Replacements at the interface of a nanobody against a cyclic nucleotide-binding domain-containing protein

The target is a cyclic nucleotide-binding domain-containing protein from Cyanobacteriota, and the sequence used may be one domain of a longer protein. The binder is a nanobody of 113 residues.

Target sequence: MNLLDTMRALASKGEVVTLRSGDVLFRSGEMGESMYGILEGTIRLTWTAKDGKEGHEDIKAGNVFGAGALVMDNHQRLGTATAAEDSRLIEMNREKFLFAMQEAPMFAVELLASVDERLRDIKLASS

Starting nanobody sequence: DVQLVESGGGLVQPGGSLRLSCAASESIFGIDRLAWYRQGPGEQRELVAVIFDDLETFYADSVKGRFTISRDNAKNMVYLLMSNLRPEDTAVYYCNRLMARPWGQGTQVTVSS

Folding the sequences together gives this model.
């Protein structure tokens, strides 16, 4: 199972989130208790860096985001997530996240790989 | 709560096939997701396959293309057809509603020459 397949297998049928272009999923500083996988569309993450500069990352269908709120002690969203186009997402809460980490071991490996790839892409874009 | 009892395990040679059965004590008609798990010697239990009430299926990558989960709501049965078995498929296999506890006794599958 890849990341999205695991999230789909664990999701209740009501855990599909539909967003129209421009809809805000969550805002910087909010408490979060879910991560998301993108079935269709594109989510733009925006943030303000320590130097006051704005940054952004576009995350496309097939990818996941938002795990930071599940793993960081303060559970805070570091940036704002906005639909860059009409989008459909799978929501995974903390209970299901921990289950996947224990019972679907490749979920952890694939999540780490996804996070690392995004970090590399951000580093390359800022060079 | 519905009780689920596994059977059909056994000793099989590499490349062989087995069909595991999971009998429910009550109707499974309204159960959204049913799953097979396995736990190998000295290993953590892992999710192997999931089947939805609309018959959509998901498989662990290690078994995809070799294993088939199915459900028969009329007979209150869940099945796991295992083909092209490998020594690393050796495990106790468990059937349950997805994320549910407690676990049954499971059924042992041993793949060995």
């Amino acid at each position: 199972m890849n990341l999205l397949d695991t999230m789909r297998a664990l999701a209740s049928k009501g855990e599909v989130v539909t967003l129209r272009s421009g809809d805000v999923l969550f805002r910087s500083g909010e408490m979060g208790e879910s991560m998301y996988g993108i079935l269709e569309g594109t989510i733009r993450l925006t943030w303000t860096a320590k130097d006051g500069k704005e940054g952004h990352e576009d995350i496309k269908a097939g990818n996941v985001f938002g795990a930071g709120a599940l793993v960081m002690d303060n559970h805070q969203r570091l940036g704002t997530a906005t639909a860059a186009e009409d989008s459909r997402l799978i929501e995974m809460n903390r209970e299901k996240f921990l289950f996947a980490m224990q019972e679907a071991p490749m979920f952890a490996v694939e999540l780490l790989a996804s996070v690392d790839e995004r970090l590399r892409d951000i580093k390359l874009a800022s060079s | 709560d519905v009780q689920l009892v596994e059977s059909g395990g056994g000793l099989v040679q590499p490349g062989g096939s087995l069909r595991l059965s999971c009998a429910a004590s009550e109707s499974i008609f309204g159960i959204d997701r049913l799953a097979w798990y396995r736990q190998g010697p000295g290993e953590q239990r892992e999710l192997v396959a999931v089947i939805f009430d609309d018959l959509e299926t998901f498989y662990a990558d290690s078994v995809k293309g070799r294993f088939t989960i199915s459900r028969d709501n009329a007979k209150n049965m869940v099945y796991l057809l295992m083909s092209n078995l490998r020594p690393e498929d050796t495990a106790v296999y468990y059937c349950n509603r997805l994320m549910a506890r407690p676990w049954g006794q499971g059924t042992q599958v041993t793949v060995s020459s």

Residues in both chains are numbered sequentially along the sequences shown, not by an antibody scheme. Nothing was tested in the laboratory: structures and effects alike were computed, with each effect called from how favorably a structure prediction model rated the interface.

The site on the target combines two helical stretches and a loop. Asp5, Arg8, Ala9 and Leu10 lie in one helix, which runs into a loop of Ala11, Ser12 and Lys13. Glu95, Lys96, Phe99, Gln102, Glu103 and Pro105 lie in helical segments further along the chain, and Met1 sits at the start of the protein. The surface is therefore mixed, with nonpolar patches at Met1, Ala9, Leu10 and Phe99, positive charge at Arg8, Lys13 and Lys96, and negative charge at Glu95 and Glu103.

In the starting model, all three CDRs and part of the framework touched this surface. Arg33 in CDR1 hydrogen-bonded through its side chain to the backbone of target Ala9, Leu10 and Ala11, although it also lay near the like-charged Lys96. In CDR2, Phe58 lay against Met1, Asp5, Arg8 and Ala9, while Asp54 and Glu56 formed salt bridges with Lys13 and Arg8. In CDR3, Leu98 and Met99 covered Leu10 and Phe99, and Arg101 paired with Glu103. Framework residues Tyr37, Glu46 and Leu47 added contacts to Phe99, Pro105 and Met1.

In each round, one replacement was made in the current lead and compared with it. A variant became the new lead only if it ranked higher.

Round 1. The replacement was Phe52Asp, in CDR2. Predicted affinity rose, and the variant became the current lead. Phe52 had rested against target Ala9, whereas Asp52 made no steady contact with the target. Elsewhere, Arg33 gained a side-chain hydrogen bond to the backbone of Arg8 and Val50 came to rest on Ala9, while Phe58 lost its contact with Asp5. One possible reason is that a negative charge suits the general neighborhood of Arg8 and Lys13 even without a defined contact.

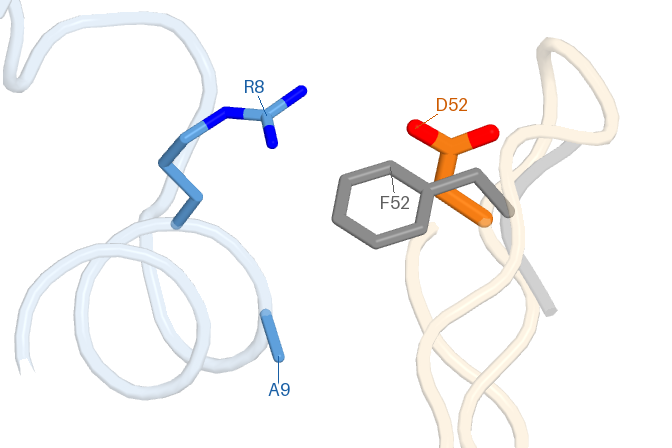
Close-up of Phe52Asp with target residues Arg8 and Ala9; the old side chain is gray, the new one orange and the target's residues blue. In every panel, a dashed line is a polar contact in that particular model; the text counts only contacts that most of the models share.

Round 2. Phe58Ser changed another CDR2 position. The variant ranked far lower, so Phe58 was kept. In the current lead, the ring of Phe58 lay against target Met1, Arg8 and Ala9. With Ser58 the model gave no dependable placement of the nanobody, so no new contacts can be read. Serine is small and polar, and it probably cannot replace the nonpolar surface that the ring had buried.

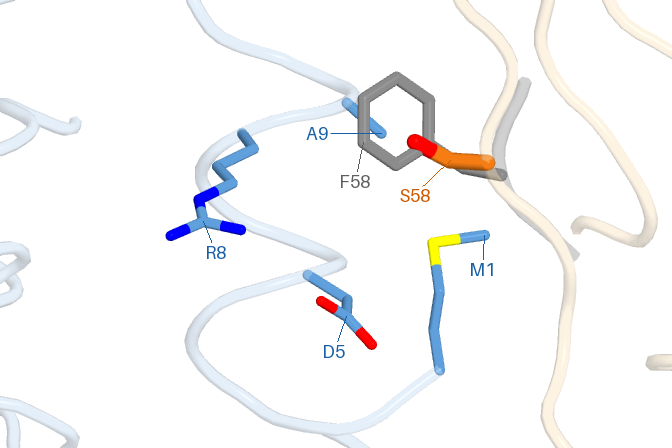
Close-up of Phe58Ser with target residues Met1, Asp5, Arg8 and Ala9.

Round 3. Asp32Glu was made in CDR1, lengthening the side chain while keeping its negative charge. It was predicted to be harmless, with no real change in rank, and the current lead stood. Asp32 had made only slight contact with target Ala11, Ser12 and Lys13. Glu32 lay more firmly against Ser12 and its side chain hydrogen-bonded to the backbone of Lys13. These extra contacts brought no predicted gain, and the model does not show why.

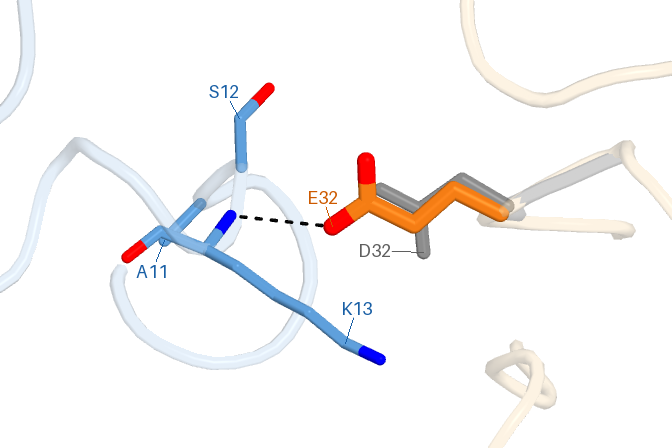
Close-up of Asp32Glu with target residues Ala11, Ser12 and Lys13.

Round 4. Asp53Glu made the same kind of change in CDR2. Predicted affinity stayed about level, and Asp53 was retained. In the current lead, Asp53 formed a salt bridge with target Lys13. Glu53 kept that salt bridge and also rested along the lysine side chain. The likely reason for the neutral result is that both residues supply the same negative charge opposite the same positive one.

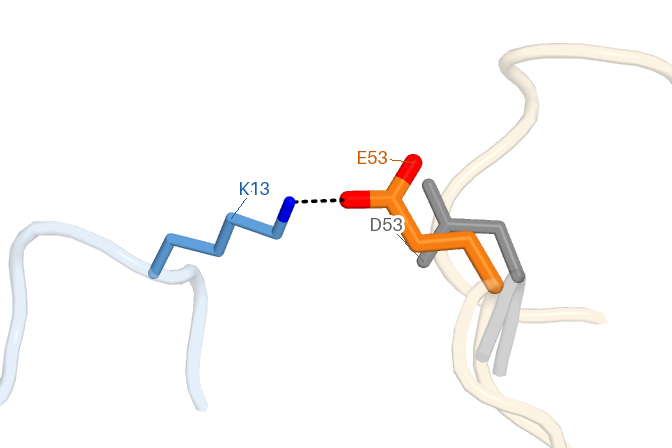
Close-up of Asp53Glu with target residue Lys13.

Round 5. Phe58Arg returned to the CDR2 phenylalanine, this time with a long, charged side chain. It was expected to reduce affinity greatly, and it was not carried forward. The contacts of Phe58 with target Met1, Arg8 and Ala9 could not be compared with new ones, because the model found no trustworthy placement for the variant. Arginine is large enough to reach the site, but its positive charge would sit poorly beside the target's own Arg8, which may be part of the problem.

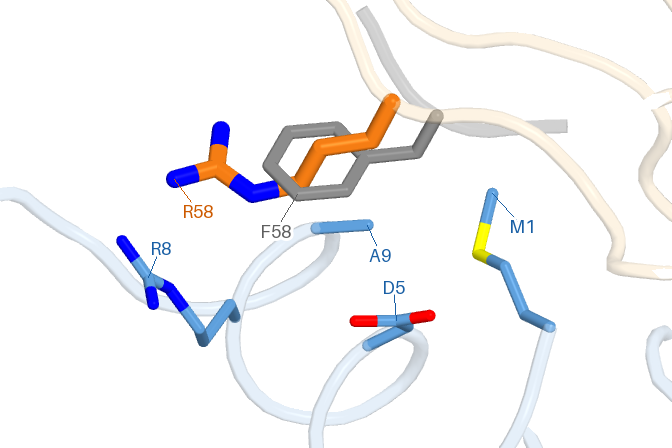
Close-up of Phe58Arg with target residues Met1, Asp5, Arg8 and Ala9.

Round 6. Arg33Glu reversed the charge at a CDR1 position. The variant was expected to be a much weaker binder, so Arg33 stayed. In the current lead, the Arg33 side chain hydrogen-bonded to the backbone of target Arg8, Ala9 and Ala11. No reliable arrangement was predicted with Glu33, which leaves the fate of those bonds unknown. Glutamate is also polar, so the reversed charge is the more probable source of the trouble.

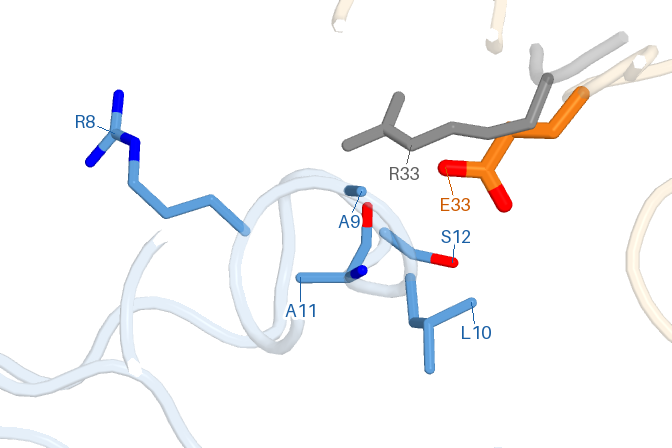
Close-up of Arg33Glu with target residues Arg8, Ala9, Leu10, Ala11 and Ser12.

Round 7. Arg33Ile placed a nonpolar side chain at the same CDR1 position. Predicted affinity fell sharply, and the current lead was unchanged. Arg33 had bonded to the backbone of target Arg8, Ala9 and Ala11. The model could not place the isoleucine variant with confidence, but one point is certain from chemistry alone: an isoleucine side chain cannot form hydrogen bonds. Losing those three would be a reasonable explanation for the drop.

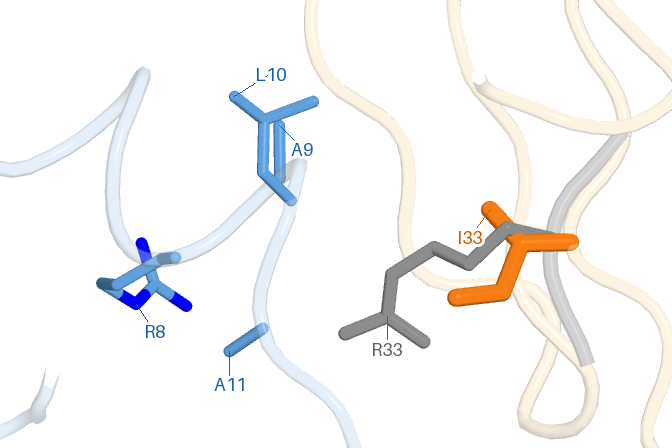
Close-up of Arg33Ile, with the variant laid onto the earlier design's pose, and target residues Arg8, Ala9, Leu10 and Ala11.

Round 8. Leu98Ile exchanged one nonpolar CDR3 side chain for another of the same size but different branching. The variant ranked higher and became the current lead, now carrying Phe52Asp and Leu98Ile. Both Leu98 and Ile98 lay against target Leu10 and Phe99. Elsewhere, the Asp32 side chain gained a hydrogen bond to the backbone of Lys13. Against that, a backbone-to-backbone hydrogen bond between Tyr59 and Met1, the contact of Asp61 with the Met1 side chain, and the salt bridge between Arg101 and Glu103 were all lost. With more contacts lost than gained, the contacts do not explain the improvement.

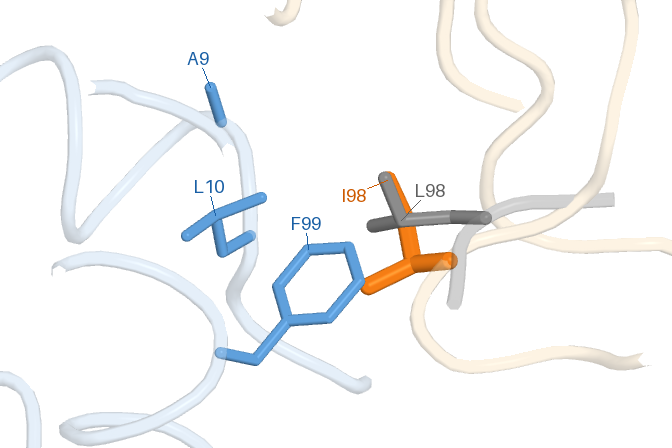
Close-up of Leu98Ile with target residues Ala9, Leu10 and Phe99.

Round 9. Tyr59Phe removed a single hydroxyl group at the end of CDR2. No appreciable change in affinity was predicted, and Tyr59 was kept. Tyrosine and phenylalanine alike made only slight contact with target Met1. The hydroxyl group was apparently doing little at this edge of the interface, which would account for the level result.

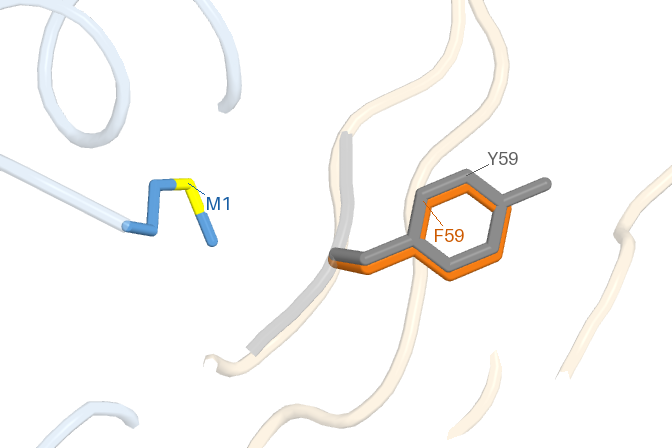
Close-up of Tyr59Phe with target residue Met1.

Round 10. Arg33Asn put a shorter, uncharged but polar side chain in CDR1. It ranked about level with the current lead, which was left as it was. Arg33 had hydrogen-bonded to the backbone of target Arg8, Ala9 and Ala11, while Asn33 kept only the bond to Ala9. A polar side chain that holds on to part of this bonding may be enough to preserve the predicted interface, even without a positive charge.

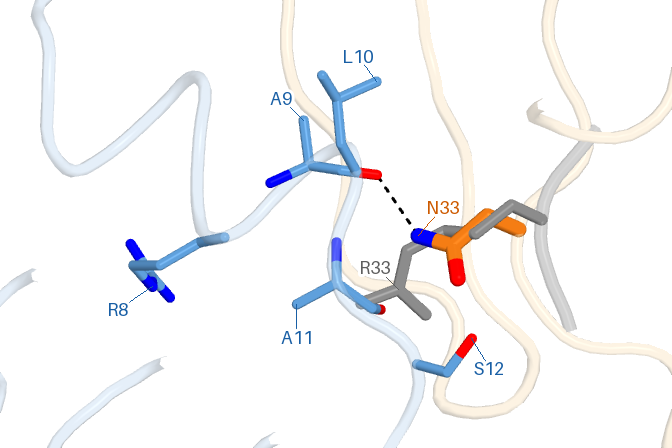
Close-up of Arg33Asn with target residues Arg8, Ala9, Leu10, Ala11 and Ser12.

Round 11. Arg33Gly removed the side chain at this position altogether. The variant was expected to be a weaker binder, by a plain margin, and was set aside. The hydrogen bonds from Arg33 to the backbone of target Arg8, Ala9 and Ala11 disappeared, and Gly33 had no steady contact in their place. The neighboring Asp32 also lost its bond to the backbone of Lys13. The simplest reading is that glycine has no side chain with which to make the missing bonds.

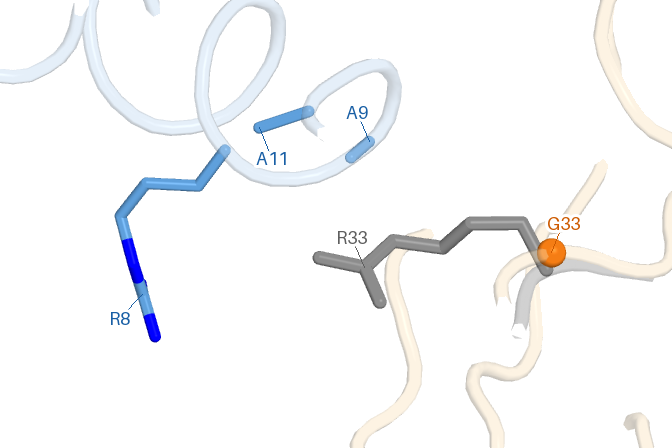
Close-up of Arg33Gly with target residues Arg8, Ala9 and Ala11.

Round 12. Asp32Asn kept the approximate size of a CDR1 side chain but removed its negative charge. This was predicted to be harmful, to a plain degree, and Asp32 was retained. In the current lead, Asp32 lay against target Lys13 and its side chain hydrogen-bonded to that residue's backbone. Asn32 only grazed Ala11, Ser12 and Lys13. Because the two side chains are so similar in size, the lost attraction between negative aspartate and positive lysine is a likely cause.

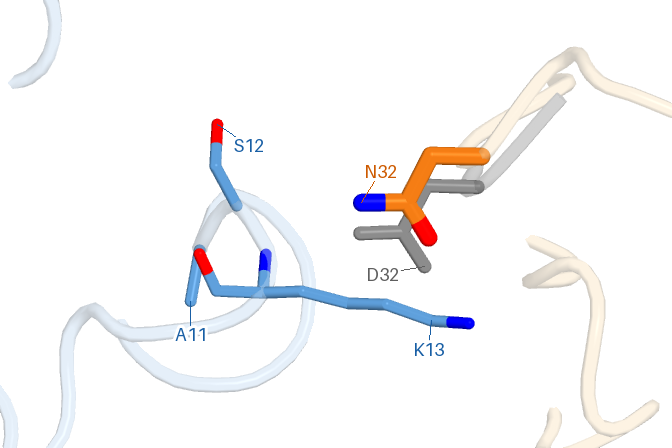
Close-up of Asp32Asn with target residues Ala11, Ser12 and Lys13.

Round 13. Ile98Phe brought an aromatic ring into CDR3. The variant ranked far below the current lead, and Ile98 remained. Ile98 had rested on target Leu10 and Phe99, both nonpolar. For Phe98 the model offered no placement firm enough to interpret. Phenylalanine is nonpolar too, so polarity is not the issue, and its larger size may be more than the space there allows.

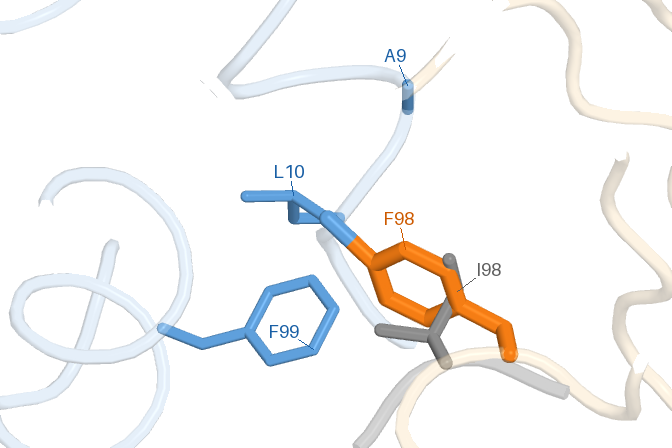
Close-up of Ile98Phe with target residues Ala9, Leu10 and Phe99.

Round 14. Arg33Trp introduced a large aromatic side chain in CDR1. It was expected to weaken binding severely, so the current lead stood. Trp33 kept a side-chain hydrogen bond to the backbone of target Arg8 and lay against Arg8 and Ala9, but the bonds to Ala9 and Ala11 were gone. Around it, Asp32 lost its bond to Lys13, Val50 its contact with Ala9, and Ile98 its contact with Phe99. Some contacts appeared in exchange, from Leu47 and Tyr59 to Met1 and from Met99 to Leu10. The bulk of tryptophan probably disturbed neighbors that had fitted well around a slimmer side chain.

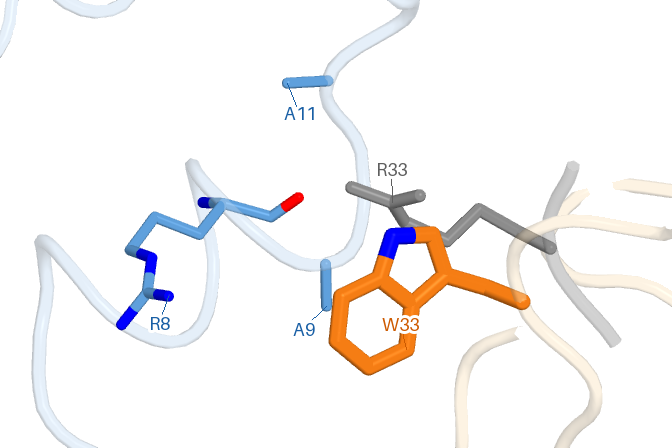
Close-up of Arg33Trp with target residues Arg8, Ala9 and Ala11.

Round 15. Val50Glu placed a charged side chain at the start of CDR2. Predicted affinity dropped by a large amount, and Val50 was kept. Val50 had rested against target Ala9, a small nonpolar residue. With Glu50, no placement could be trusted, so its own contacts are unknown. A charged group is likely to be poorly suited to a spot where two nonpolar side chains meet.

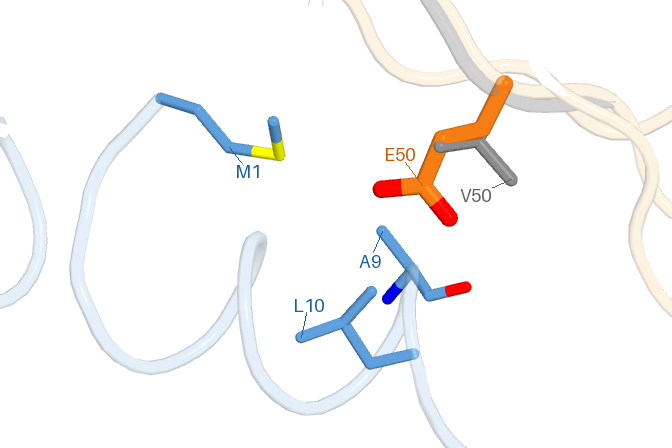
Close-up of Val50Glu, with the variant laid onto the earlier design's pose, and target residues Met1, Ala9 and Leu10.

Round 16. Val50Asn tried a polar side chain without charge at the same CDR2 position. It too ranked much lower, and the current lead was unchanged. The contact between Val50 and target Ala9 was again the one at stake, and again the model did not settle on a dependable arrangement. Since asparagine is neutral, charge alone cannot explain the losses at this position, and polarity against Ala9 is the more likely common factor.

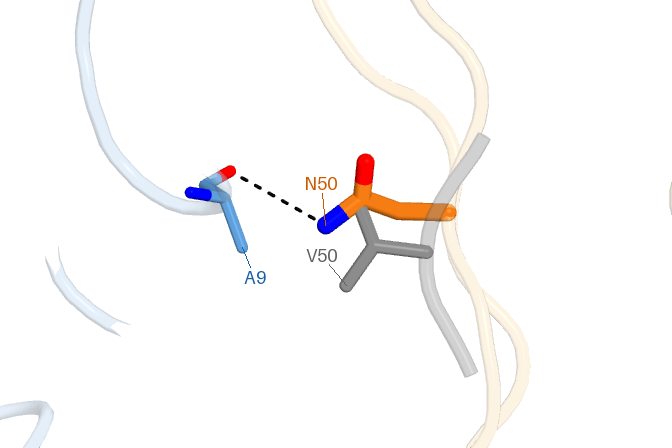
Close-up of Val50Asn with target residue Ala9.

Round 17. Phe58Gln gave the CDR2 position a fairly long, neutral polar side chain. The variant was expected to be a far weaker binder and was not adopted. Gln58 still touched target Arg8 and Ala9 but no longer met Met1, and the whole nanobody shifted on the target. Asp32 lost its bond to the backbone of Lys13, Arg33 its bond to that of Arg8, and Glu46 its contact with Pro105. New contacts from Gln44 to Pro105, Arg45 to the backbone of Glu103, and Leu47 to Met1 did not make up for this. Glutamine, being polar, probably fills the nonpolar part of the site less well than phenylalanine.

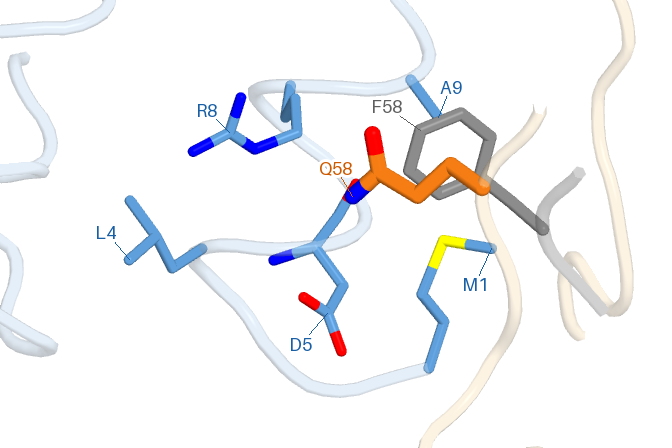
Close-up of Phe58Gln with target residues Met1, Leu4, Asp5, Arg8 and Ala9.

Round 18. Phe58Met kept the CDR2 side chain nonpolar but removed its ring. Even so, it was predicted to be strongly harmful, and Phe58 stayed in place. Met58 touched target Asp5, Arg8 and Ala9 but lost Met1, and the nanobody shifted once more. The bonds from Asp32 to Lys13 and from Arg33 to Arg8 were lost, as was the contact between Glu46 and Pro105. Tyr37 gained Ala104, and Gln44 gained Pro105 and Met106. Nonpolar character alone was evidently not enough, which suggests that the flat, rigid aromatic ring matters here.

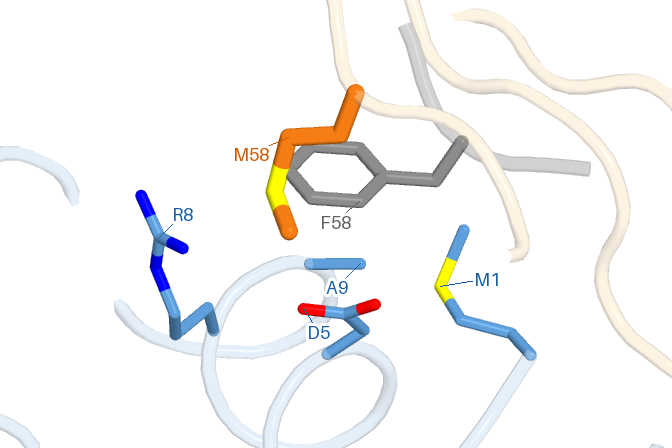
Close-up of Phe58Met with target residues Met1, Asp5, Arg8 and Ala9.

Round 19. Arg33Lys kept the positive charge in CDR1 on a different side chain. Predicted affinity rose, and the variant became the current lead. Lys33 made the same contacts as Arg33 had, with side-chain hydrogen bonds to the backbone of target Arg8, Ala9 and Ala11. Because the listed contacts are identical, they do not explain why lysine ranked above arginine.

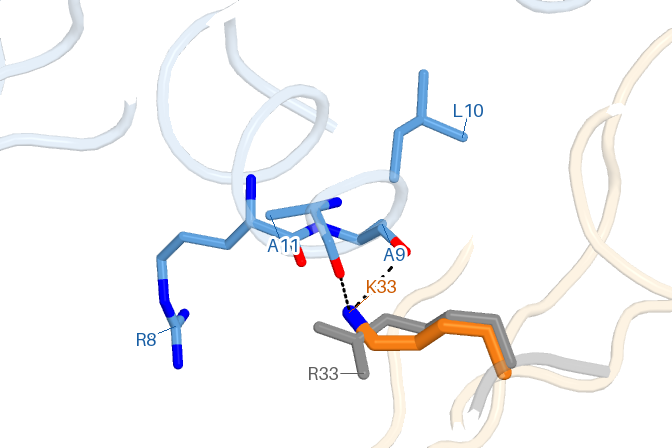
Close-up of Arg33Lys with target residues Arg8, Ala9, Leu10 and Ala11.

The best design overall was this last lead, which carries Phe52Asp, Leu98Ile and Arg33Lys. It ranked far above the starting nanobody, and its interface was modelled with confidence.

Final nanobody sequence: DVQLVESGGGLVQPGGSLRLSCAASESIFGIDKLAWYRQGPGEQRELVAVIDDDLETFYADSVKGRFTISRDNAKNMVYLLMSNLRPEDTAVYYCNRIMARPWGQGTQVTVSS

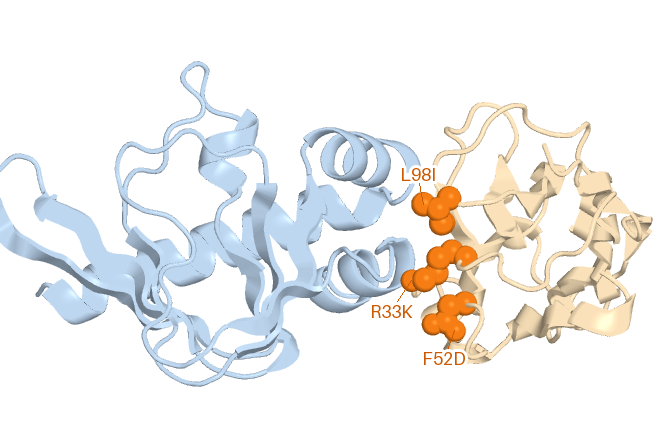
The whole final complex, with the target in pale blue, the binder in pale orange and the side chains that differ from the start shown as orange spheres.

What the predictions favor at this site is a nonpolar center surrounded by well-placed polar and charged groups. Position 58 in CDR2 was the least forgiving. It calls for phenylalanine against target Met1, Arg8 and Ala9, since serine, arginine, glutamine and methionine all ranked far lower; other aromatic residues were not tried. Position 50 calls for a small nonpolar side chain such as valine against Ala9, and glutamate and asparagine are best avoided there. Position 98 in CDR3 favors a branched nonpolar side chain against Leu10 and Phe99, with isoleucine ahead of leucine and phenylalanine far behind.

Position 33 in CDR1 needs a side chain that can hydrogen-bond to the exposed backbone of Arg8, Ala9 and Ala11. Lysine ranked first, arginine and asparagine were about level, and glycine was worse. Glutamate, isoleucine and tryptophan were far worse, so polarity alone is no guarantee and bulk is a risk.

Negative charge is favored toward Lys13. At position 32, aspartate and glutamate were equivalent while asparagine was worse, and at position 53 either acid served equally. Aspartate also ranked above phenylalanine at position 52, though it made no steady contact and the reason remains uncertain. Position 59 tolerated the loss of its hydroxyl group.

Other contacts in the final model, including Glu56 with Arg8, Arg45 with Glu103, and Tyr37 and Met99 with Phe99, were never varied. Their importance is therefore untested, and keeping them is simply the cautious choice.